Q: The target is an antibiotic biosynthesis monooxygenase from Paracoccaceae, possibly a single domain of it: MADILHVIARIKAAPETLEELVASMRIMVAEVRQEPGCLRYDLTQSEDDPTVLVFVEEWASRADWDVHMAGDALARHSARTRPEMVREIEVHALGQIA

The starting design is an 83-residue minibinder: SREEELIRGALEIAERGEKYGAWIMFRYLVDALREMEDRRKAAPLLRELKRELEEHLRRYPDFPERYRERTREMLREVEEMLR

Co-folded model of the target and the binder:
């Protein structure tokens, strides 16, 4: 097995459409967890600011994550939502160093 | 209009985003602008999105080819909508 790829995706949601965005994200989580190489795909929410959502992900390889990023689950999520639902997005692909 | 203002806000997010975040926002923006009913208002937003797609390709030449190929596809879609 190649080294596990860790990914953090932080999304700051528009408060007006938070519930709708999260509903779509829950659907995407269920679909992504079935994708090849997905070891972890957890949607979390900040306890201090409910509009801050963080995906905590682990993938068996970078190649698996790259397929996911261009894949159908993310595309379907995009189609269910609108760009104004997201205020900030920050994605980090990470290698473990400790 | 309200729709136009919201899409412009999303374009600003893409402009400031890191390479993956901006790339994800592009997908949303292409879809939103394709569905925008007022084509006259869509055109200037599409031109701005076109510029952002071109800039992303230039700024991140080492971005994996799968993403760059998809970015070029989005650029062609935007160009088609502008004709």
């Amino acid at each position: 097995m190649a080294d596990i790829l860790h990914v953090i995706a932080r999304i700051k949601a528009a408060p007006e459409t938070l519930e709708e965005l999260v509903a779509s994200m829950r659907i995407m989580v269920a679909e992504v967890r079935q994708e090849p190489g997905c070891l972890r795909y957890d949607l979390t929410q900040s306890e201090d600011d409910p509009t801050v959502l963080v995906f905590v992900e682990e993938w068996a390889s970078r190649a698996d994550w790259d397929v996911h990023m261009a894949g159908d689950a993310l595309a379907r999520h995009s189609a269910r939502t609108r760009p104004e639902m997201v205020r900030e997005i920050e994605v980090h692909a990470l290698g473990q160093i400790a | 209009s309200r729709e136009e203002e919201l899409i412009r806000g999303a374009l600003e997010i893409a402009e400031r985003g890191e390479k993956y975040g901006a790339w994800i926002m592009f997908r949303y923006l292409v879809d939103a602008l394709r569905e925008m009913e007022d084509r006259r208002k869509a055109a200037p937003l599409l031109r701005e999105l076109k510029r952002e797609l071109e800039e992303h390709l230039r700024r991140y030449p080492d971005f994996p080819e799968r993403y760059r190929e998809r970015t070029r596809e989005m650029l062609r879609e935007v160009e088609e909508m502008l004709r």

How does it sit on the target?

A: All structures and binding effects here are computed, with none measured in a laboratory. The binder's second helix lays Y20, W23, I24, M25, R27, Y28 and A32 across a target surface that includes M69, S78, P83 and I89. From the first helix, L6, A10 and I13 meet target E84, P83 and R87, respectively. From the fourth, R66 and Y67 lie against the target helix around D66 to A70.

Q: Is E18→K tolerated without loss of affinity?

A: No, predicted affinity is lost, so the start remains the working design. Binder E18, in a loop, only grazes target E90 and V91. The lysine has no well-defined position, so the contacts leave the loss unexplained.

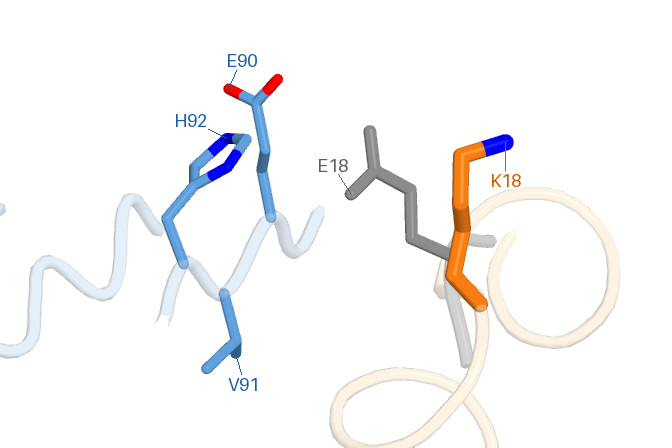
E18→K near target E90, V91 and H92, with the old side chain gray, the new one orange and target residues blue. The close-ups each come from a single predicted structure, whose polar contacts are dashed; a bond that most other predictions lack is treated as absent in the text.

Q: R66→W: keep or toss, binding-wise?

A: Either. Predicted binding is about the same, and R66 stays. The arginine rests on target V67 and A70, the tryptophan on D66 and A70. Elsewhere, binder R27 and A32 lose their packing against target S78 and P83, at no evident net cost.

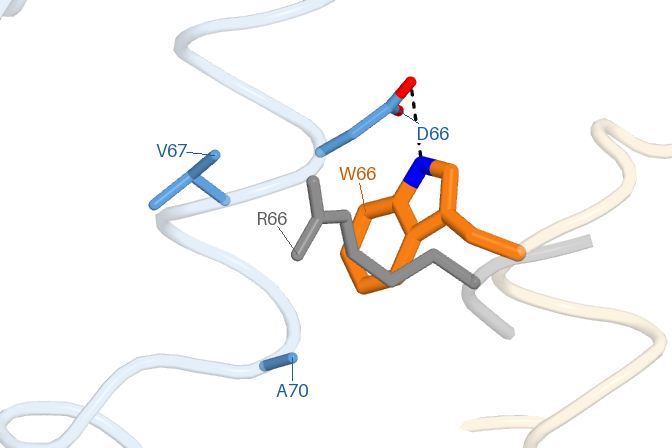
R66→W beside target D66, V67 and A70.

Q: Does R27→M improve affinity for the target?

A: Yes, predicted affinity improves, and this mutant becomes the working design. The arginine hydrogen-bonds to the backbone of target M69 and leans on S78, whereas the methionine settles against target L74. Pairing a nonpolar side chain with that leucine may be worth more than the hydrogen bond.

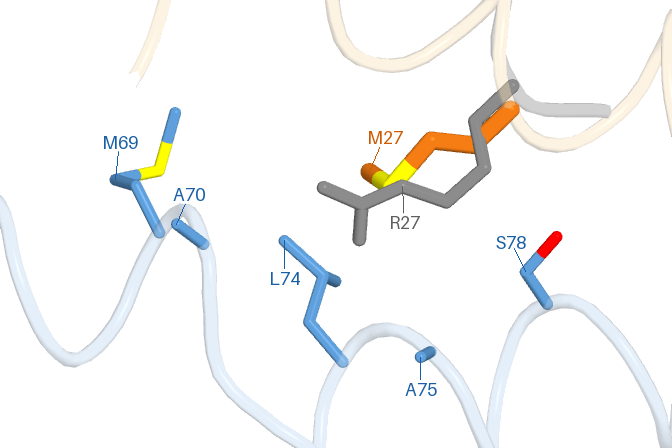
R27→M with target M69, L74 and S78.

Q: Can the binder take Y28→M without losing affinity?

A: Yes, and modelled affinity even improves greatly, so the edit is carried forward. The tyrosine hydrogen-bonds to target H77 and touches S78 and P83. The methionine retains those last two, reaches target T81, R82 and V86, and hydrogen-bonds to S78 through its own backbone. Binder M25 and L29 also gain contact with target P83, and binder M27 with target S78. A flexible side chain seems to let the helix seat more closely.

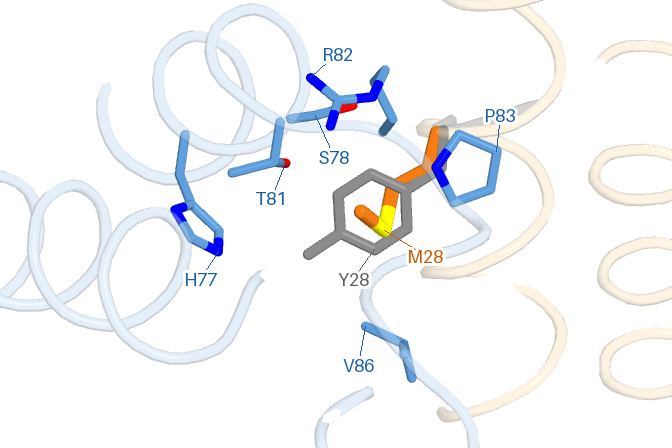
Y28→M among target H77, S78, T81, R82, P83 and V86.

Q: Keep or toss M27→Y?

A: Toss; predicted binding is far worse. The methionine lies against target L74 and S78, while the tyrosine keeps L74 but trades S78 for A75. The rigid ring probably fits poorly where a slender nonpolar chain can adapt.

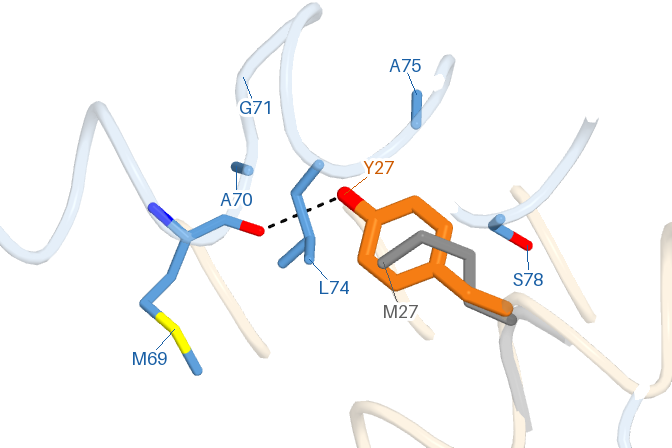
M27→Y with target L74, A75 and S78.

Q: Can you tell me whether W23→R improves affinity?

A: No, computed affinity drops, and W23 is retained. The tryptophan covers target M69, which the arginine hardly reaches. A new contact between binder R70 and target A70 does not compensate, suggesting that target M69 needs a nonpolar partner here.

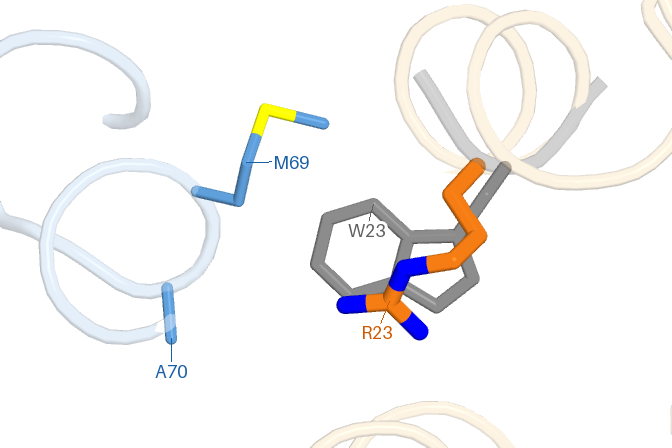
W23→R beside target M69 and A70.

Q: Is R66→Y tolerated?

A: Yes, with predicted affinity essentially unchanged, so the working design keeps arginine. The tyrosine preserves the contacts with target V67 and A70 and adds D66. Binder W23 and R70 also pick up target A70, while binder M28 loses target T81. As with tryptophan, an aromatic ring here brings no clear advantage.

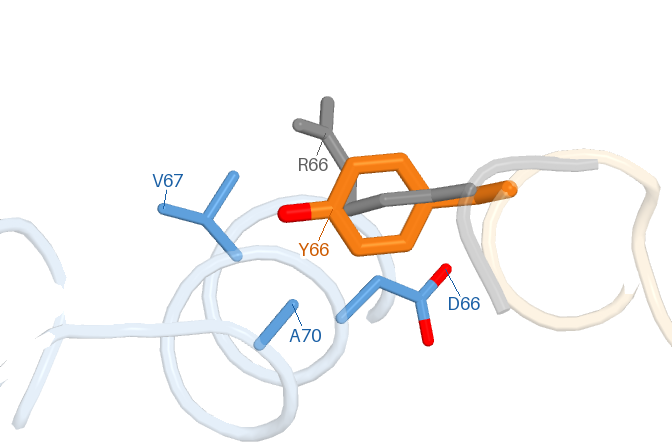
R66→Y beside target D66, V67 and A70.

Q: M28→Q: keep or toss?

A: Toss; modelled binding worsens sharply. The glutamine still touches target S78 and P83 and hydrogen-bonds to T81, but it gives up R82, V86 and the backbone bond to S78. Binder M27 also slips off target S78. Since glutamine is close to methionine in size, the likely problem is placing a polar amide in a spot that prefers nonpolar packing.

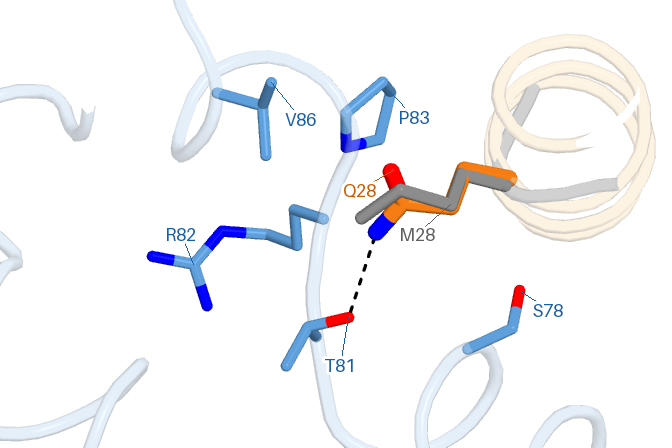
M28→Q among target S78, T81, R82, P83 and V86.

Q: Does M28→W raise affinity?

A: No, predicted affinity drops, and M28 stays. Like methionine, the tryptophan contacts target S78, R82, P83 and V86, and it makes hydrogen bonds to target T81 and the S78 backbone. However, binder M25 loses target V86 and binder M27 loses target S78. The bulky ring may hold its neighbours away from the surface.

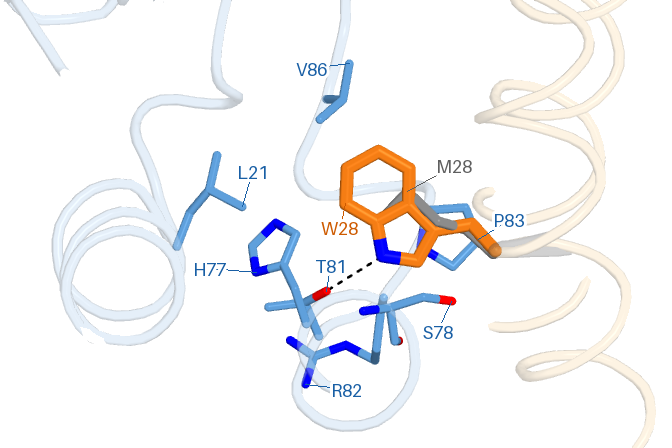
M28→W among target S78, T81, R82, P83 and V86.

Q: Is L6→F tolerated without loss of affinity?

A: No, the predicted loss is large, and leucine stays. Both side chains rest on target E84 from the first helix. Binder E18 gains target V91, but binder M25 and M27 lose target P83 and S78, respectively. The ring may shift how the binder sits, disturbing the second helix.

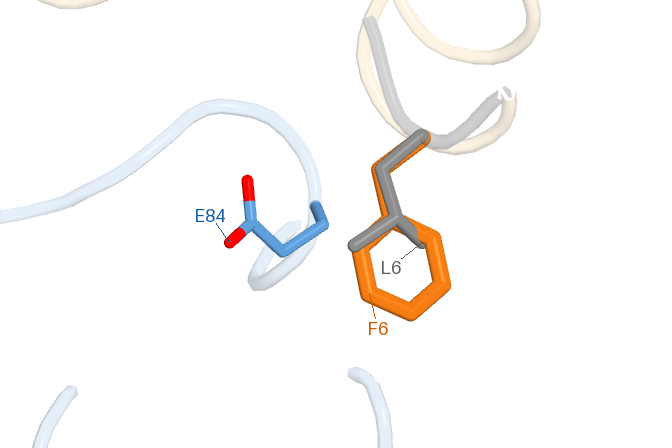
L6→F beside target E84.

Q: For binding, is W23→F one to keep or toss?

A: Keep; predicted binding improves, and F23 joins the working design. Both rings lie on target M69, and binder M27 loses its packing against target S78, so the contacts do not explain the gain. Perhaps the smaller ring fits more easily while supplying the nonpolar cover that arginine lacks.

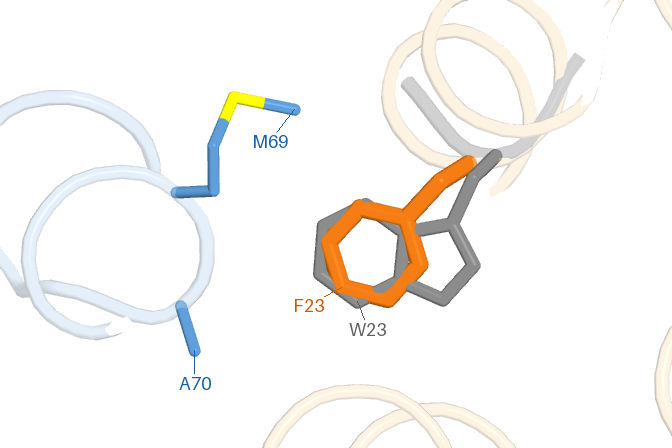
W23→F beside target M69 and A70.

Q: Does P64→L improve affinity?

A: No, computed affinity drops steeply, so proline stays. This binder loop residue only brushes target D66, whereas leucine presses against it. Proline restricts the backbone and may shape the loop leading into the fourth helix. Leucine could lose that restraint while crowding a charged group.

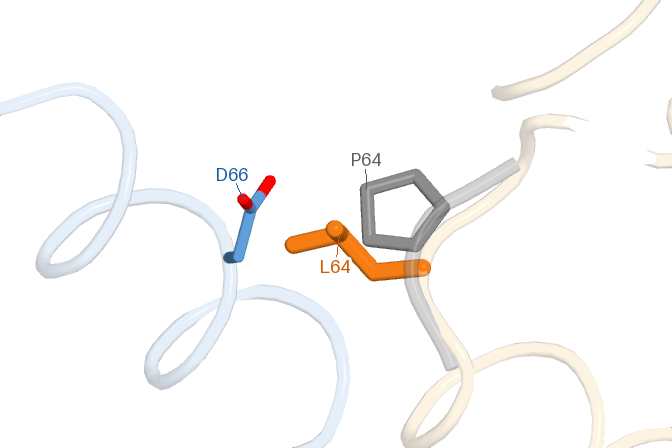
P64→L beside target D66.

Q: Does the binder tolerate M25→I?

A: Yes, predicted affinity is about the same, and M25 is retained. The methionine touches target P83, V86 and I89, and the isoleucine keeps V86 and I89. Nonpolar contact with that pair appears to be sufficient.

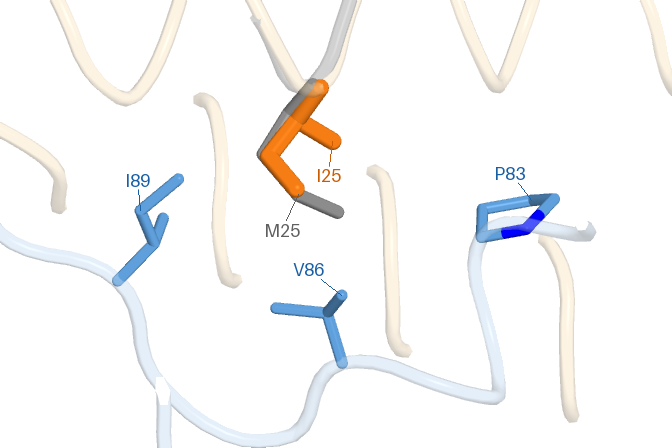
M25→I with target P83, V86 and I89.

Q: Y67→L: keep or toss?

A: Keep; modelled binding improves, and this mutant becomes the working design. The tyrosine hydrogen-bonds to target D66 and lies against D66 and M69. The leucine instead sits on target M69 and A70, while binder P64 comes to rest on target D66. A compact hydrophobic side chain plausibly suits the methionine and alanine better.

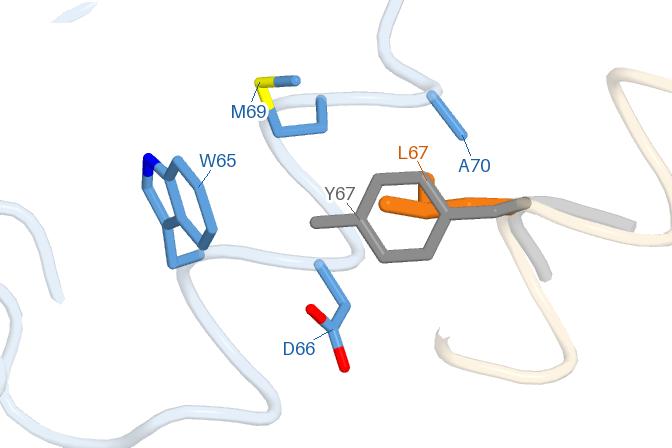
Y67→L with target W65, D66, M69 and A70.

Q: Can you say whether L6→M improves affinity?

A: No, predicted affinity is steady, and L6 stays. Methionine meets target E84 just as leucine does. Set beside the phenylalanine mutant, this suggests that the position accommodates aliphatic chains more readily than a ring.

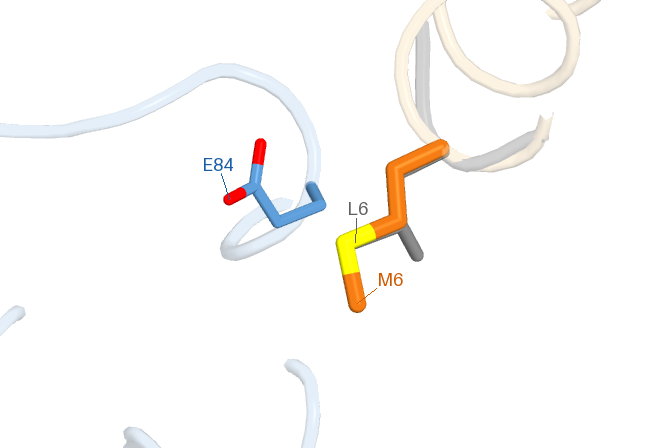
L6→M beside target E84.

Q: Is M28→L tolerated?

A: Yes, with computed affinity about unchanged, though the working design keeps methionine. The leucine preserves the backbone hydrogen bond to target S78 and the packing against S78, T81 and P83. It loses target R82 and V86, and binder M25 loses target P83. Moderate size and nonpolar character seem to matter more here than any one of those lost contacts.

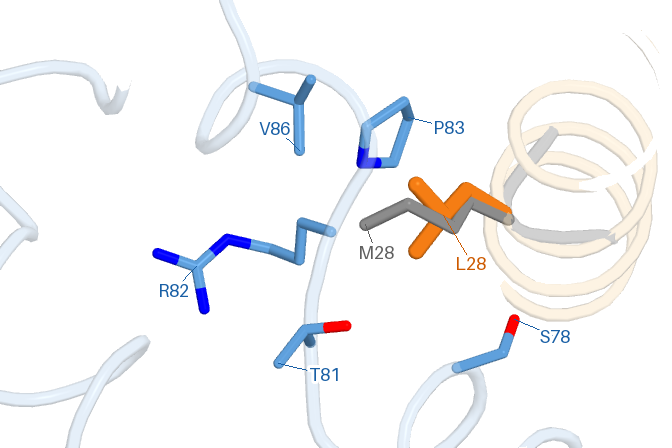
M28→L among target S78, T81, R82, P83 and V86.

Q: Keep or toss D31→N?

A: Either. Predicted binding is essentially unaffected, and D31 stays. From the second helix, the aspartate hydrogen-bonds to target S78 and the backbone of A79. The asparagine bonds to both the side chain and backbone of target S78 and touches A79, while binder M27 and M28 lose their backbone bonds to S78. The gains and losses may cancel, and the charge appears dispensable.

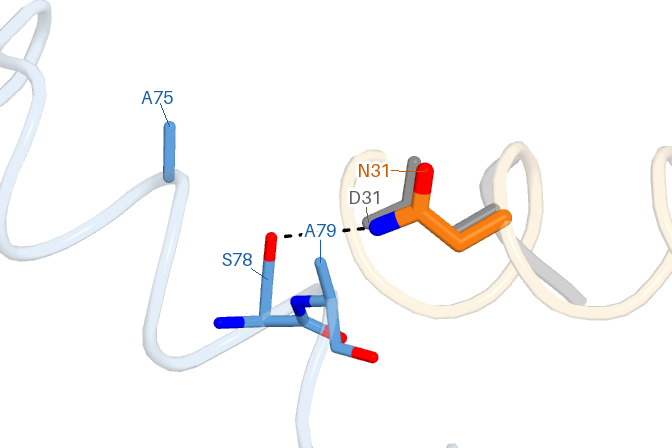
D31→N with target A75, S78 and A79.

Q: Does Y20→W improve affinity?

A: No, modelled affinity holds steady, so Y20 remains. Both rings, near the start of the second helix, nestle against target W65, M69 and V91. Only tyrosine hydrogen-bonds to target R62, which suggests that the shared packing matters more than that bond.

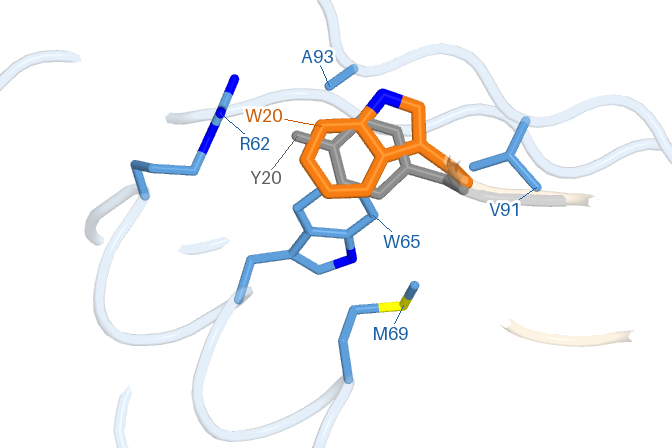
Y20→W among target R62, W65, M69 and V91.

Q: Which design comes out best overall?

A: The one combining W23→F, R27→M, Y28→M and Y67→L, which is predicted to bind far better than the start and has a confidently modelled interface. Its sequence is: SREEELIRGALEIAERGEKYGAFIMFMMLVDALREMEDRRKAAPLLRELKRELEEHLRRYPDFPERLRERTREMLREVEEMLR

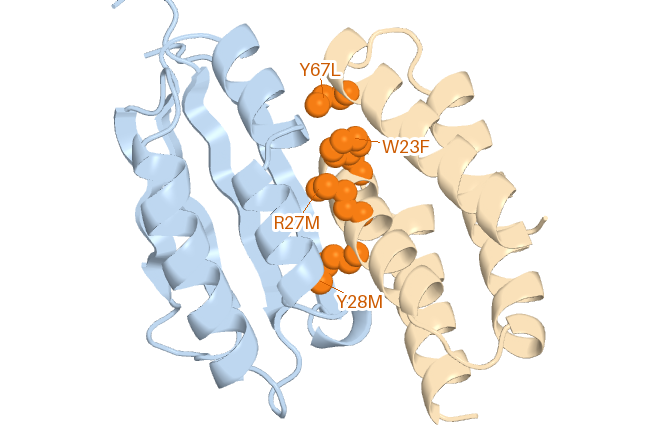
The whole final complex, with the target pale blue, the binder pale orange and the side chains that differ from the start as orange spheres.

Q: What does this target want from a binder?

A: The predictions favor nonpolar side chains of moderate size, with the second helix carrying most of the interface. Binder position 28 does best with methionine or leucine against the target stretch from S78 to P83, and position 27 with methionine against target L74. Around target M69, they favor phenylalanine at binder position 23 and leucine at 67, with either tyrosine or tryptophan at 20. Methionine or isoleucine serves at 25, leucine or methionine at 6, and aspartate or asparagine at 31 for hydrogen bonding to target S78. Position 66 accepts arginine, tyrosine or tryptophan.

On the binder, the predictions argue against tyrosine, tryptophan or glutamine at 28, tyrosine or arginine at 27, arginine at 23, phenylalanine at 6, lysine at 18 and leucine in place of P64. Overall, a comfortable nonpolar fit appears to count for more in predicted binding than added bulk or an extra hydrogen bond.